User: The target is Ribonuclease D from Hyphomicrobiales: MRRGVDRDPATLPKLDKPRGNGNTGATVELLKVLLRMTSEKHAVASKVIATVDDLEQIAADDEADVAAMHGWRRELFGESALALKHGKLALAIEKGRVIGTERK
The starting binder is a nanobody, with each chain numbered sequentially: QVQLQESGGGLVQPGGSLRLSCAASGSSRIIDVMGWYRQAPGKQREPVAISHIGGFTIYAEPVKGRFTISRDNAQNKVYLQMNSLKPEDTAVYYCWLEYENPRNQSWGQGTQVTVSS

Predicted structure:
């Protein structure tokens, strides 16, 4: 008698990959949205502006020494990233599009 | 390793025009990003116009519509046509580029642009 013991895939352990430090994960996700918006606005590939590693460092440190915080990348993205991080810029949906709006 | 030579700066009256030129030498590598930064007295150096080899260009807001960047990819030259110049455009203008990755940058020595009566 063959009673196949099929392992249900739901009983397998999930593989979790740690990302960033634990206190900045949601901030990094907001920064990713901002980066995508910037990329689309200027027709510049996201990775030319900033990497995920850059975003993690920015989330953790206002003075992060990454490419995204210098020069033309800072003008395009990095200043807005700090504004978003500190609540001076908010992201919202308006007429089906994600927009940035100033906060007081 | 990559050397940059600017030319075309000078003194001009408000409303006038100048054309800056820059040649990159010392490497046969493809240079992805070239452009211009400027530094006014007492201020931090700021980007003016950036040209990516893939065709995108970026202009600082104060210069949009007045300045035009162009490049010669075969000779690794970049140009900045500056029209309708204002006293606020007075600065040292630096040719600049990145090659291979953002940490590999080269800067020219700068050329003075002065807009004054």
């Amino acid at each position: 008698m063959r009673r196949g013991v099929d392992r249900d895939p739901a009983t397998l352990p999930k593989l979790d990959k740690p990302r960033g430090n634990g206190n900045t994960g949601a901030t990094v996700e907001l920064l990713k949205v901002l980066l995508r918006m910037t990329s689309e606005k200027h027709a510049v590939a996201s990775k030319v502006i900033a990497t995920v590693d850059d975003l993690e460092q920015i989330a953790a440190d206002d003075e992060a020494d990454v490419a995204a915080m210098h020069g033309w990348r800072r003008e395009l993205f990095g200043e807005s990233a700090l504004a978003l991080k500190h609540g001076k810029l908010a992201l919202a949906i308006e007429k089906g599009r994600v927009i940035g709006t100033e906060r007081k | 390793q990559v050397q940059l030579q600017e030319s075309g700066g000078g003194l001009v009256q408000p409303g006038g025009s100048l054309r800056l030129s820059c040649a990159a030498s010392g490497s046969s590598r493809i240079i992805d990003v070239m452009g211009w930064y400027r530094q006014a007295p007492g201020k931090q150096r700021e980007p003016v116009a950036i040209s990516h080899i893939g065709g995108f260009t970026i202009y600082a807001e104060p210069v949009k519509g007045r300045f035009t960047i162009s490049r010669d990819n075969a000779q690794n030259k970049v140009y900045l046509q500056m029209n309708s110049l204002k006293p606020e455009d007075t600065a040292v203008y630096y040719c600049w580029l990145e090659y291979e990755n953002p940490r590999n940058q080269s800067w020219g020595q700068g050329t003075q642009v002065t807009v004054s009566s």

Model: The structures and binding effects here are computed estimates that would need confirming by experiment.

User: True or false: with V33->P in CDR1, the nanobody no longer binds as well as the starting baseline.

Model: True, predicted binding is far weaker. Binder V33 has no steady target contact, yet with proline no reliable binding pose emerges. Proline's rigid backbone may distort the loop.

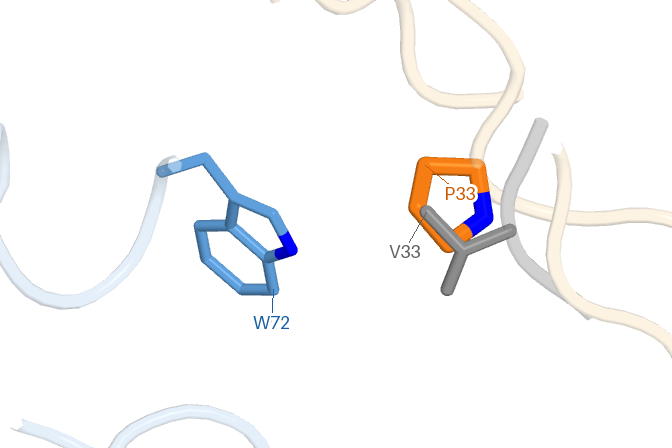
V33->P near target W72, with the old side chain gray, the new one orange and target residues blue. These views use one predicted model apiece and draw its polar contacts as dashes; only those that persist from model to model count as bonds in the text.

User: What happens to binding with I50->M + E98->Q?

Model: Predicted binding gets much weaker. Binder I50 in CDR2 rests against target W72, and binder E98 in CDR3 forms a salt bridge with target R73. The variant cannot be placed confidently; altered packing or the lost charge could be responsible.

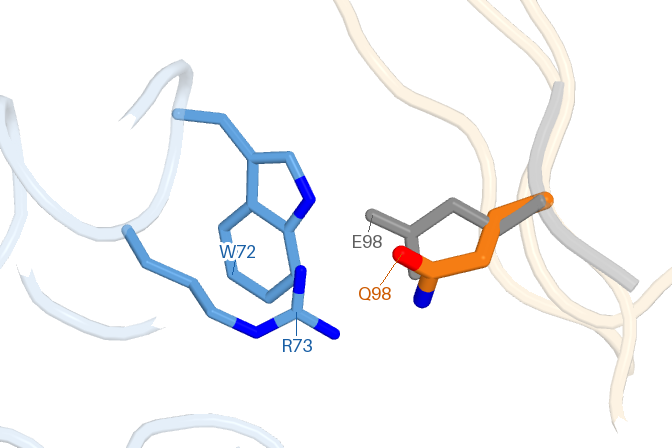
E98->Q overlaid on the earlier pose, beside target W72 and R73.

User: Assume F56->L + I58->R in CDR2. Is binding predicted to drop?

Model: Yes, sharply, leaving no dependable pose. Both original residues touch target V44, and binder I58 also meets target W72 and L76. This hydrophobic patch may suit neither a smaller side chain nor a charge.

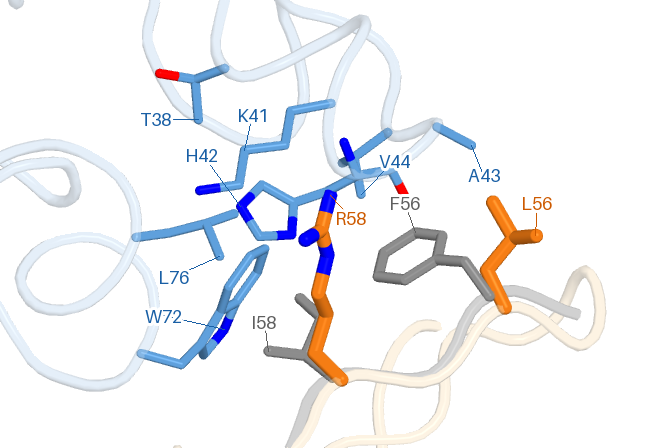
F56->L + I58->R overlaid on the earlier pose, near target V44, W72 and L76.

User: Real talk, is F56->K + E98->D bad news for binding?

Model: Yes, predicted binding suffers badly, and the pose is uncertain. Lysine would bring charge toward target V44, while the shorter aspartate may not reach target R73.

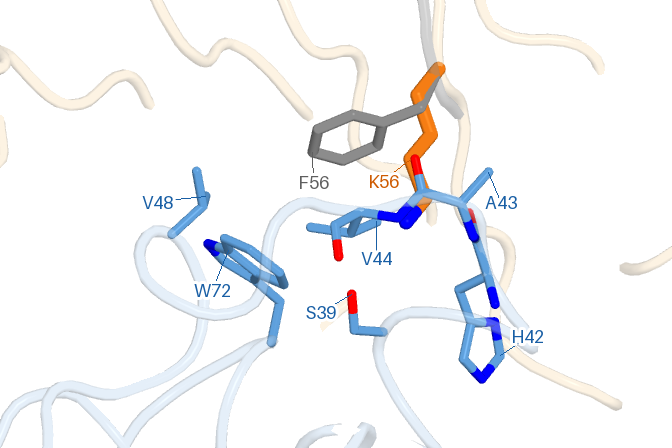
F56->K overlaid on the earlier pose, near target V44, V48 and W72.

User: True or false: N101->D + N104->D in CDR3 weakens binding.

Model: False, predicted binding improves, and this becomes the baseline. Neither position steadily touches the target before or after gaining negative charge, so contacts don't explain it.

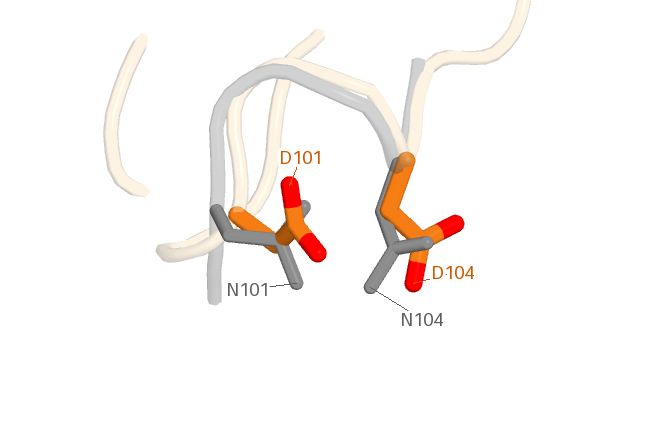
N101->D + N104->D, with no target residue close enough to draw.

User: What happens if we go with F56->N + I58->L?

Model: Modelled binding falls steeply, with no trustworthy pose. In this baseline, binder I58 lies against target W72 and L76. Leucine branches differently and asparagine replaces an aromatic ring with a polar group, so either could spoil the fit.

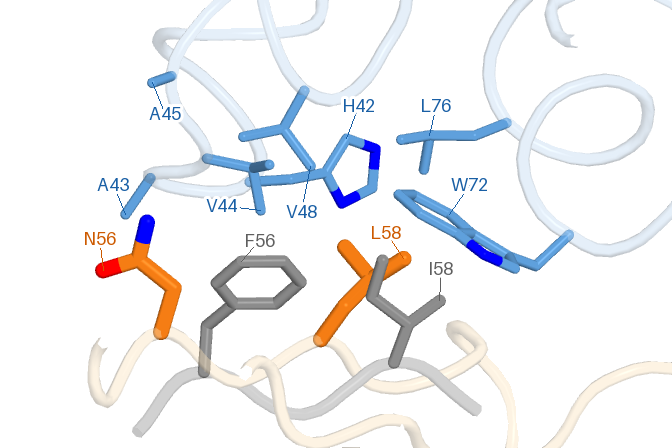
F56->N + I58->L near target V44, W72 and L76.

User: Suppose I58->V + E98->W is introduced. Is binding predicted to drop?

Model: Yes, greatly, and no clear pose remains. Valine would offer less surface to target W72 and L76, and bulky, neutral tryptophan cannot keep the salt bridge to target R73.

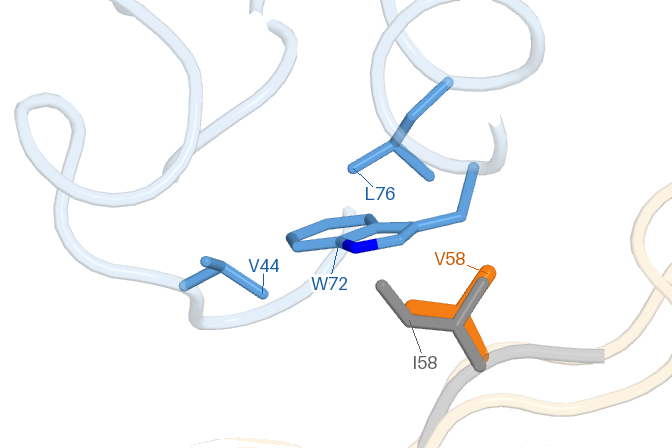
I58->V overlaid on the earlier pose, near target V44, W72 and L76.

User: Is I50->V + I58->A bad news?

Model: Yes, computed binding suffers heavily, with the placement unresolved. Both binder isoleucines press against target W72. Their replacements are nonpolar but smaller, suggesting that filling the space matters too.

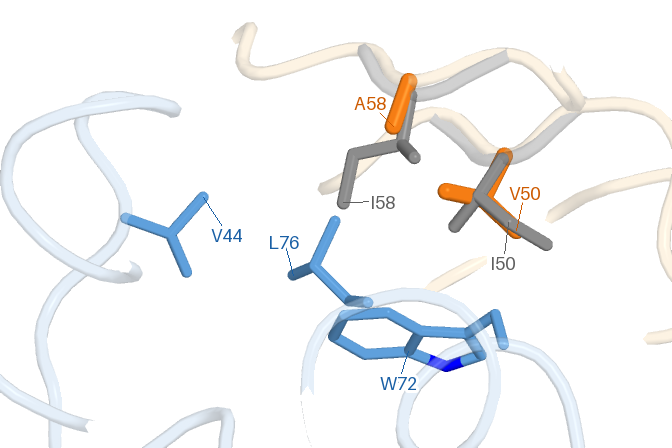
I50->V + I58->A overlaid on the earlier pose, near target V44, W72 and L76.

User: True or false: with V33->G, the nanobody binds less well than the baseline.

Model: False, it is predicted to bind better, and the substitution is kept. Glycine, like valine, makes no steady contact here. However, binder F56 gains contact with target W72, and binder E46 no longer sits near the like-charged target E75. Glycine's flexibility may permit an adjustment that proline would hinder.

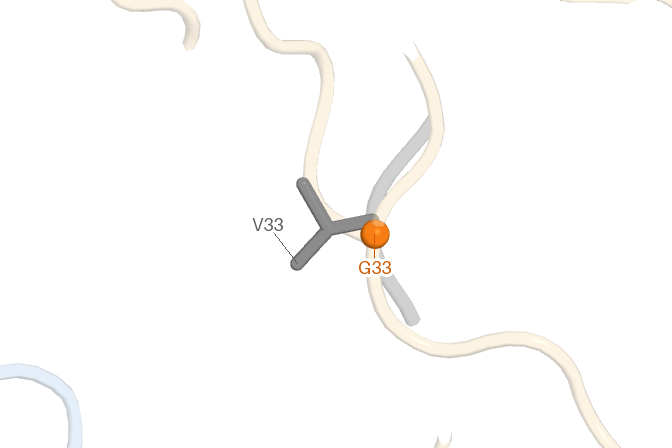
V33->G, with no target residue near enough to show.

User: What does I50->D + I58->Y do to binding?

Model: It gets far weaker in the prediction, with no reliable pose. Binder I50 touches target W72, and binder I58 now touches target L76. Burying aspartate's charge is probably costly, and tyrosine may crowd the patch.

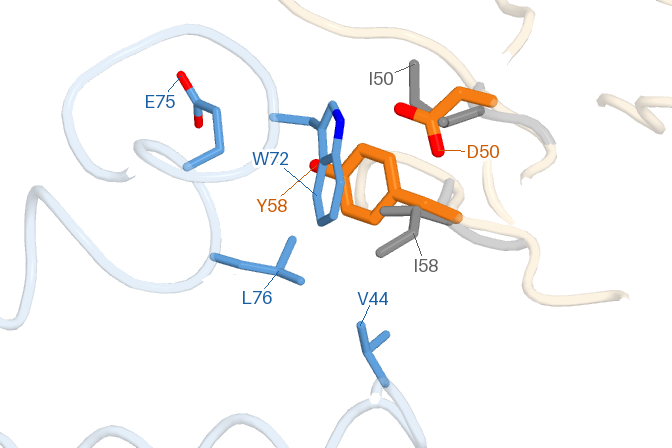
I50->D + I58->Y overlaid on the earlier pose, near target W72 and L76.

User: Assume P102->I in CDR3. Is binding expected to drop?

Model: Yes, a large drop is predicted. Isoleucine meets target A67 and R73 just as proline does, so the contacts leave this unexplained. Proline may hold the loop in a useful shape.

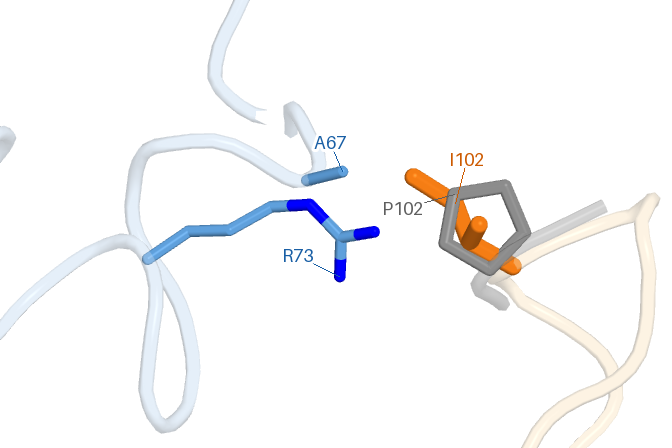
P102->I near target A67 and R73, with the old binder overlaid on the new pose.

User: Frankly, is G54->L + Y99->F bad news?

Model: No, good news: predicted binding rises, and both join the baseline. In CDR2, binder L54 grazes target V48, where glycine has no steady contact. Binder position 99 in CDR3 makes none with either ring. The extra hydrophobic touch may help, but this round cannot separate the substitutions.

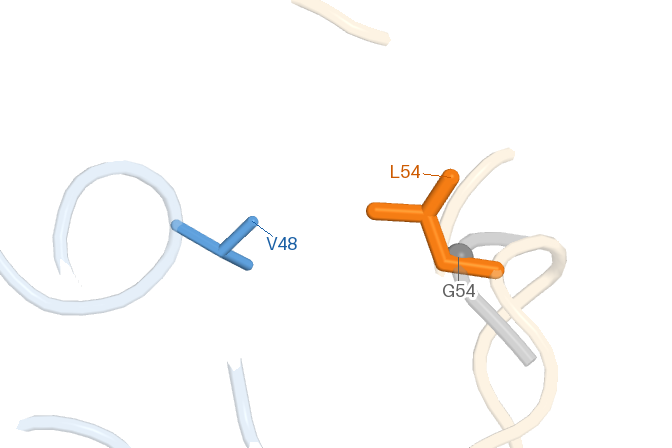
G54->L beside target V48.

User: True or false: H52->R + F56->Y in CDR2 falls short of the baseline.

Model: True, predicted binding is much weaker and the pose unclear. Binder H52 leans on target V48, while binder F56 now contacts target V44, V48 and W72. A long charged side chain or an added hydroxyl may fit poorly on this nonpolar surface.

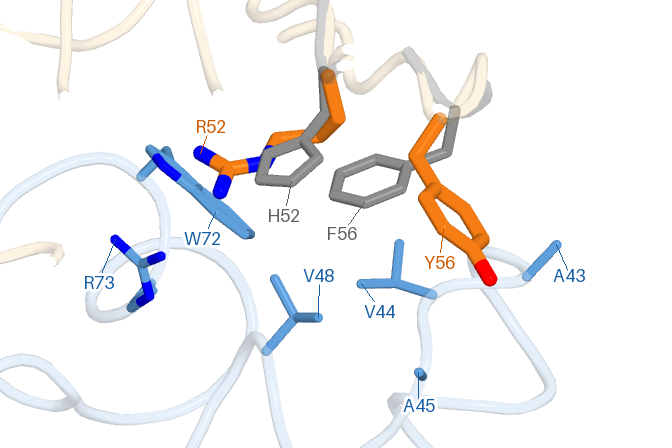
H52->R + F56->Y overlaid on the earlier pose, near target V44, V48 and W72.

User: What happens with P102->M + R103->K in CDR3?

Model: Predicted binding gets weaker. Methionine keeps proline's contact with target A67 but loses target R73, and lysine loses arginine's hydrogen bond to the backbone of target D65. Either loss, or a looser loop, could contribute.

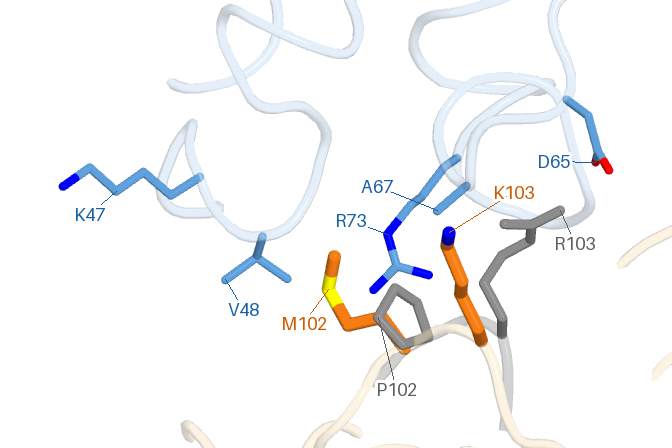
P102->M + R103->K near target D65, A67 and R73.

User: Suppose we introduce I50->A + W96->A. Is binding predicted to drop?

Model: Yes, by a lot. Binder I50 and CDR3's W96 both sit against target W72, and neither alanine keeps a steady contact. Methyl groups seem too small to support that broad ring.

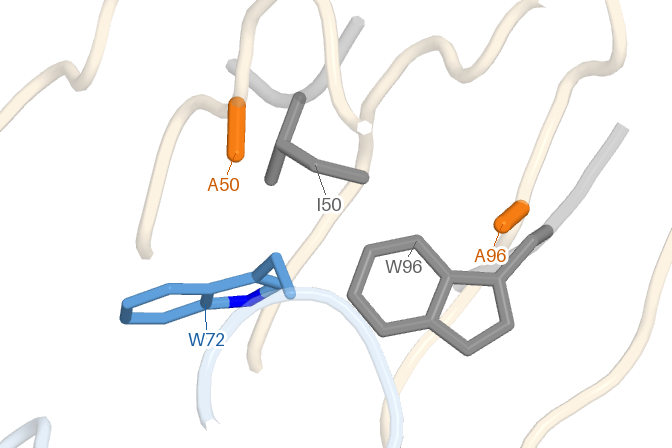
I50->A + W96->A beside target W72.

User: Is F56->G + R103->E bad news for binding?

Model: Yes, modelled binding suffers greatly. Glycine trades the ring's contacts with target V44, V48 and W72 for a backbone-to-backbone hydrogen bond with target A43. Glutamate replaces the hydrogen bond to target D65 with a like charge nearby. Binder I58 picks up target V44, but the gains apparently cannot compensate.

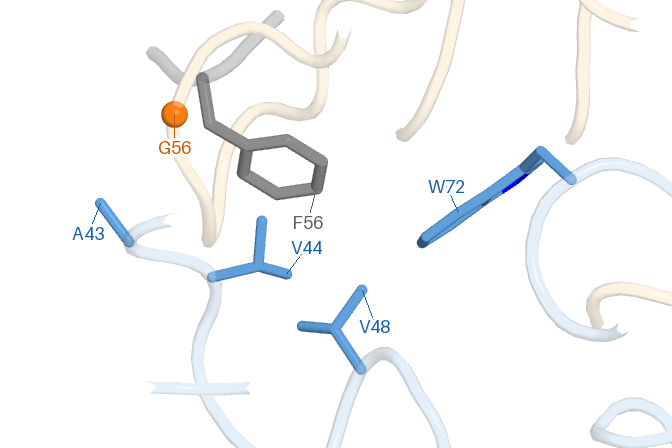
F56->G near target A43, V44, V48 and W72.

User: True or false: F56->R alone weakens binding.

Model: True, predicted binding is far weaker, without a convincing pose. This isolates binder position 56, and suggests that target V44, V48 and W72 favor a nonpolar ring over a flexible, charged chain.

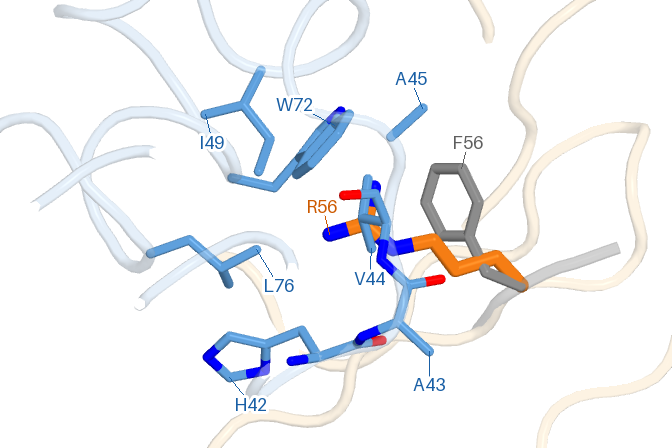
F56->R overlaid on the earlier pose, near target V44 and W72.

User: What happens if we go with L54->M?

Model: Nothing really; predicted binding is roughly unchanged, so the baseline keeps leucine. Methionine settles against target V48, which leucine only brushes, but the fuller contact brings no evident benefit.

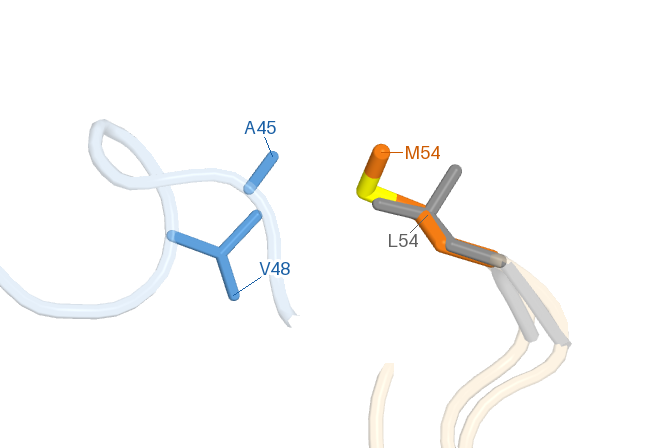
L54->M near target A45 and V48.

User: Assume L54->Y + E98->K. Is binding predicted to drop?

Model: Yes, steeply, with no reliable placement. Lysine would turn the attraction to target R73 into repulsion, though tyrosine's bulk near target V48 may also contribute.

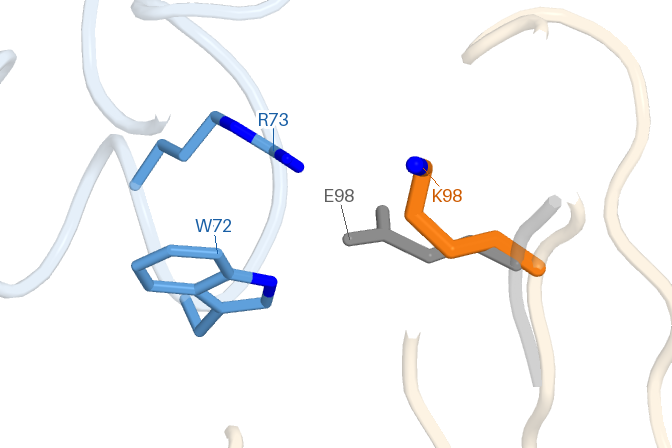
E98->K overlaid on the earlier pose, beside target W72 and R73.

User: Which design is best overall?

Model: The one carrying V33->G + G54->L + Y99->F + N101->D + N104->D. It is predicted to bind far better than the start, with a confidently modelled interface.

Its sequence is: QVQLQESGGGLVQPGGSLRLSCAASGSSRIIDGMGWYRQAPGKQREPVAISHILGFTIYAEPVKGRFTISRDNAQNKVYLQMNSLKPEDTAVYYCWLEFEDPRDQSWGQGTQVTVSS

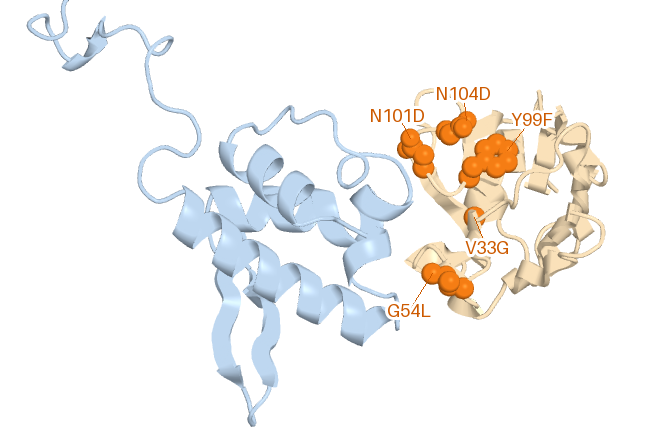
The final complex, with the target pale blue, the binder pale orange and side chains that differ from the start as orange spheres.

User: What does this target want from a binder?

Model: The predictions favor close hydrophobic packing around the target's helical residue W72, supplied by binder I50, F56, I58 and W96 together with framework Y37 and P47. Binder Y37 also hydrogen-bonds to that tryptophan's backbone. Nearby, binder H52 and F56 cover target V48, the phenylalanine also reaches target V44, and binder I58 meets target L76.

In the binder's CDR3, they favor glutamate at 98 to pair with target R73, proline at 102 against target A67 and R73, and arginine at 103 for the backbone of target D65. The predicted gains come from outside this core: glycine at binder position 33, aspartates at 101 and 104 together, and leucine at 54 with phenylalanine at 99.

They argue against shrinking or charging the hydrophobic contacts, disturbing the salt bridge, putting proline at binder position 33 or removing it from 102. Among the contact residues, the evidence is most direct for binder F56 and P102, since H52, I50, I58, W96, E98 and R103 change only in pairs and the framework contacts go untested.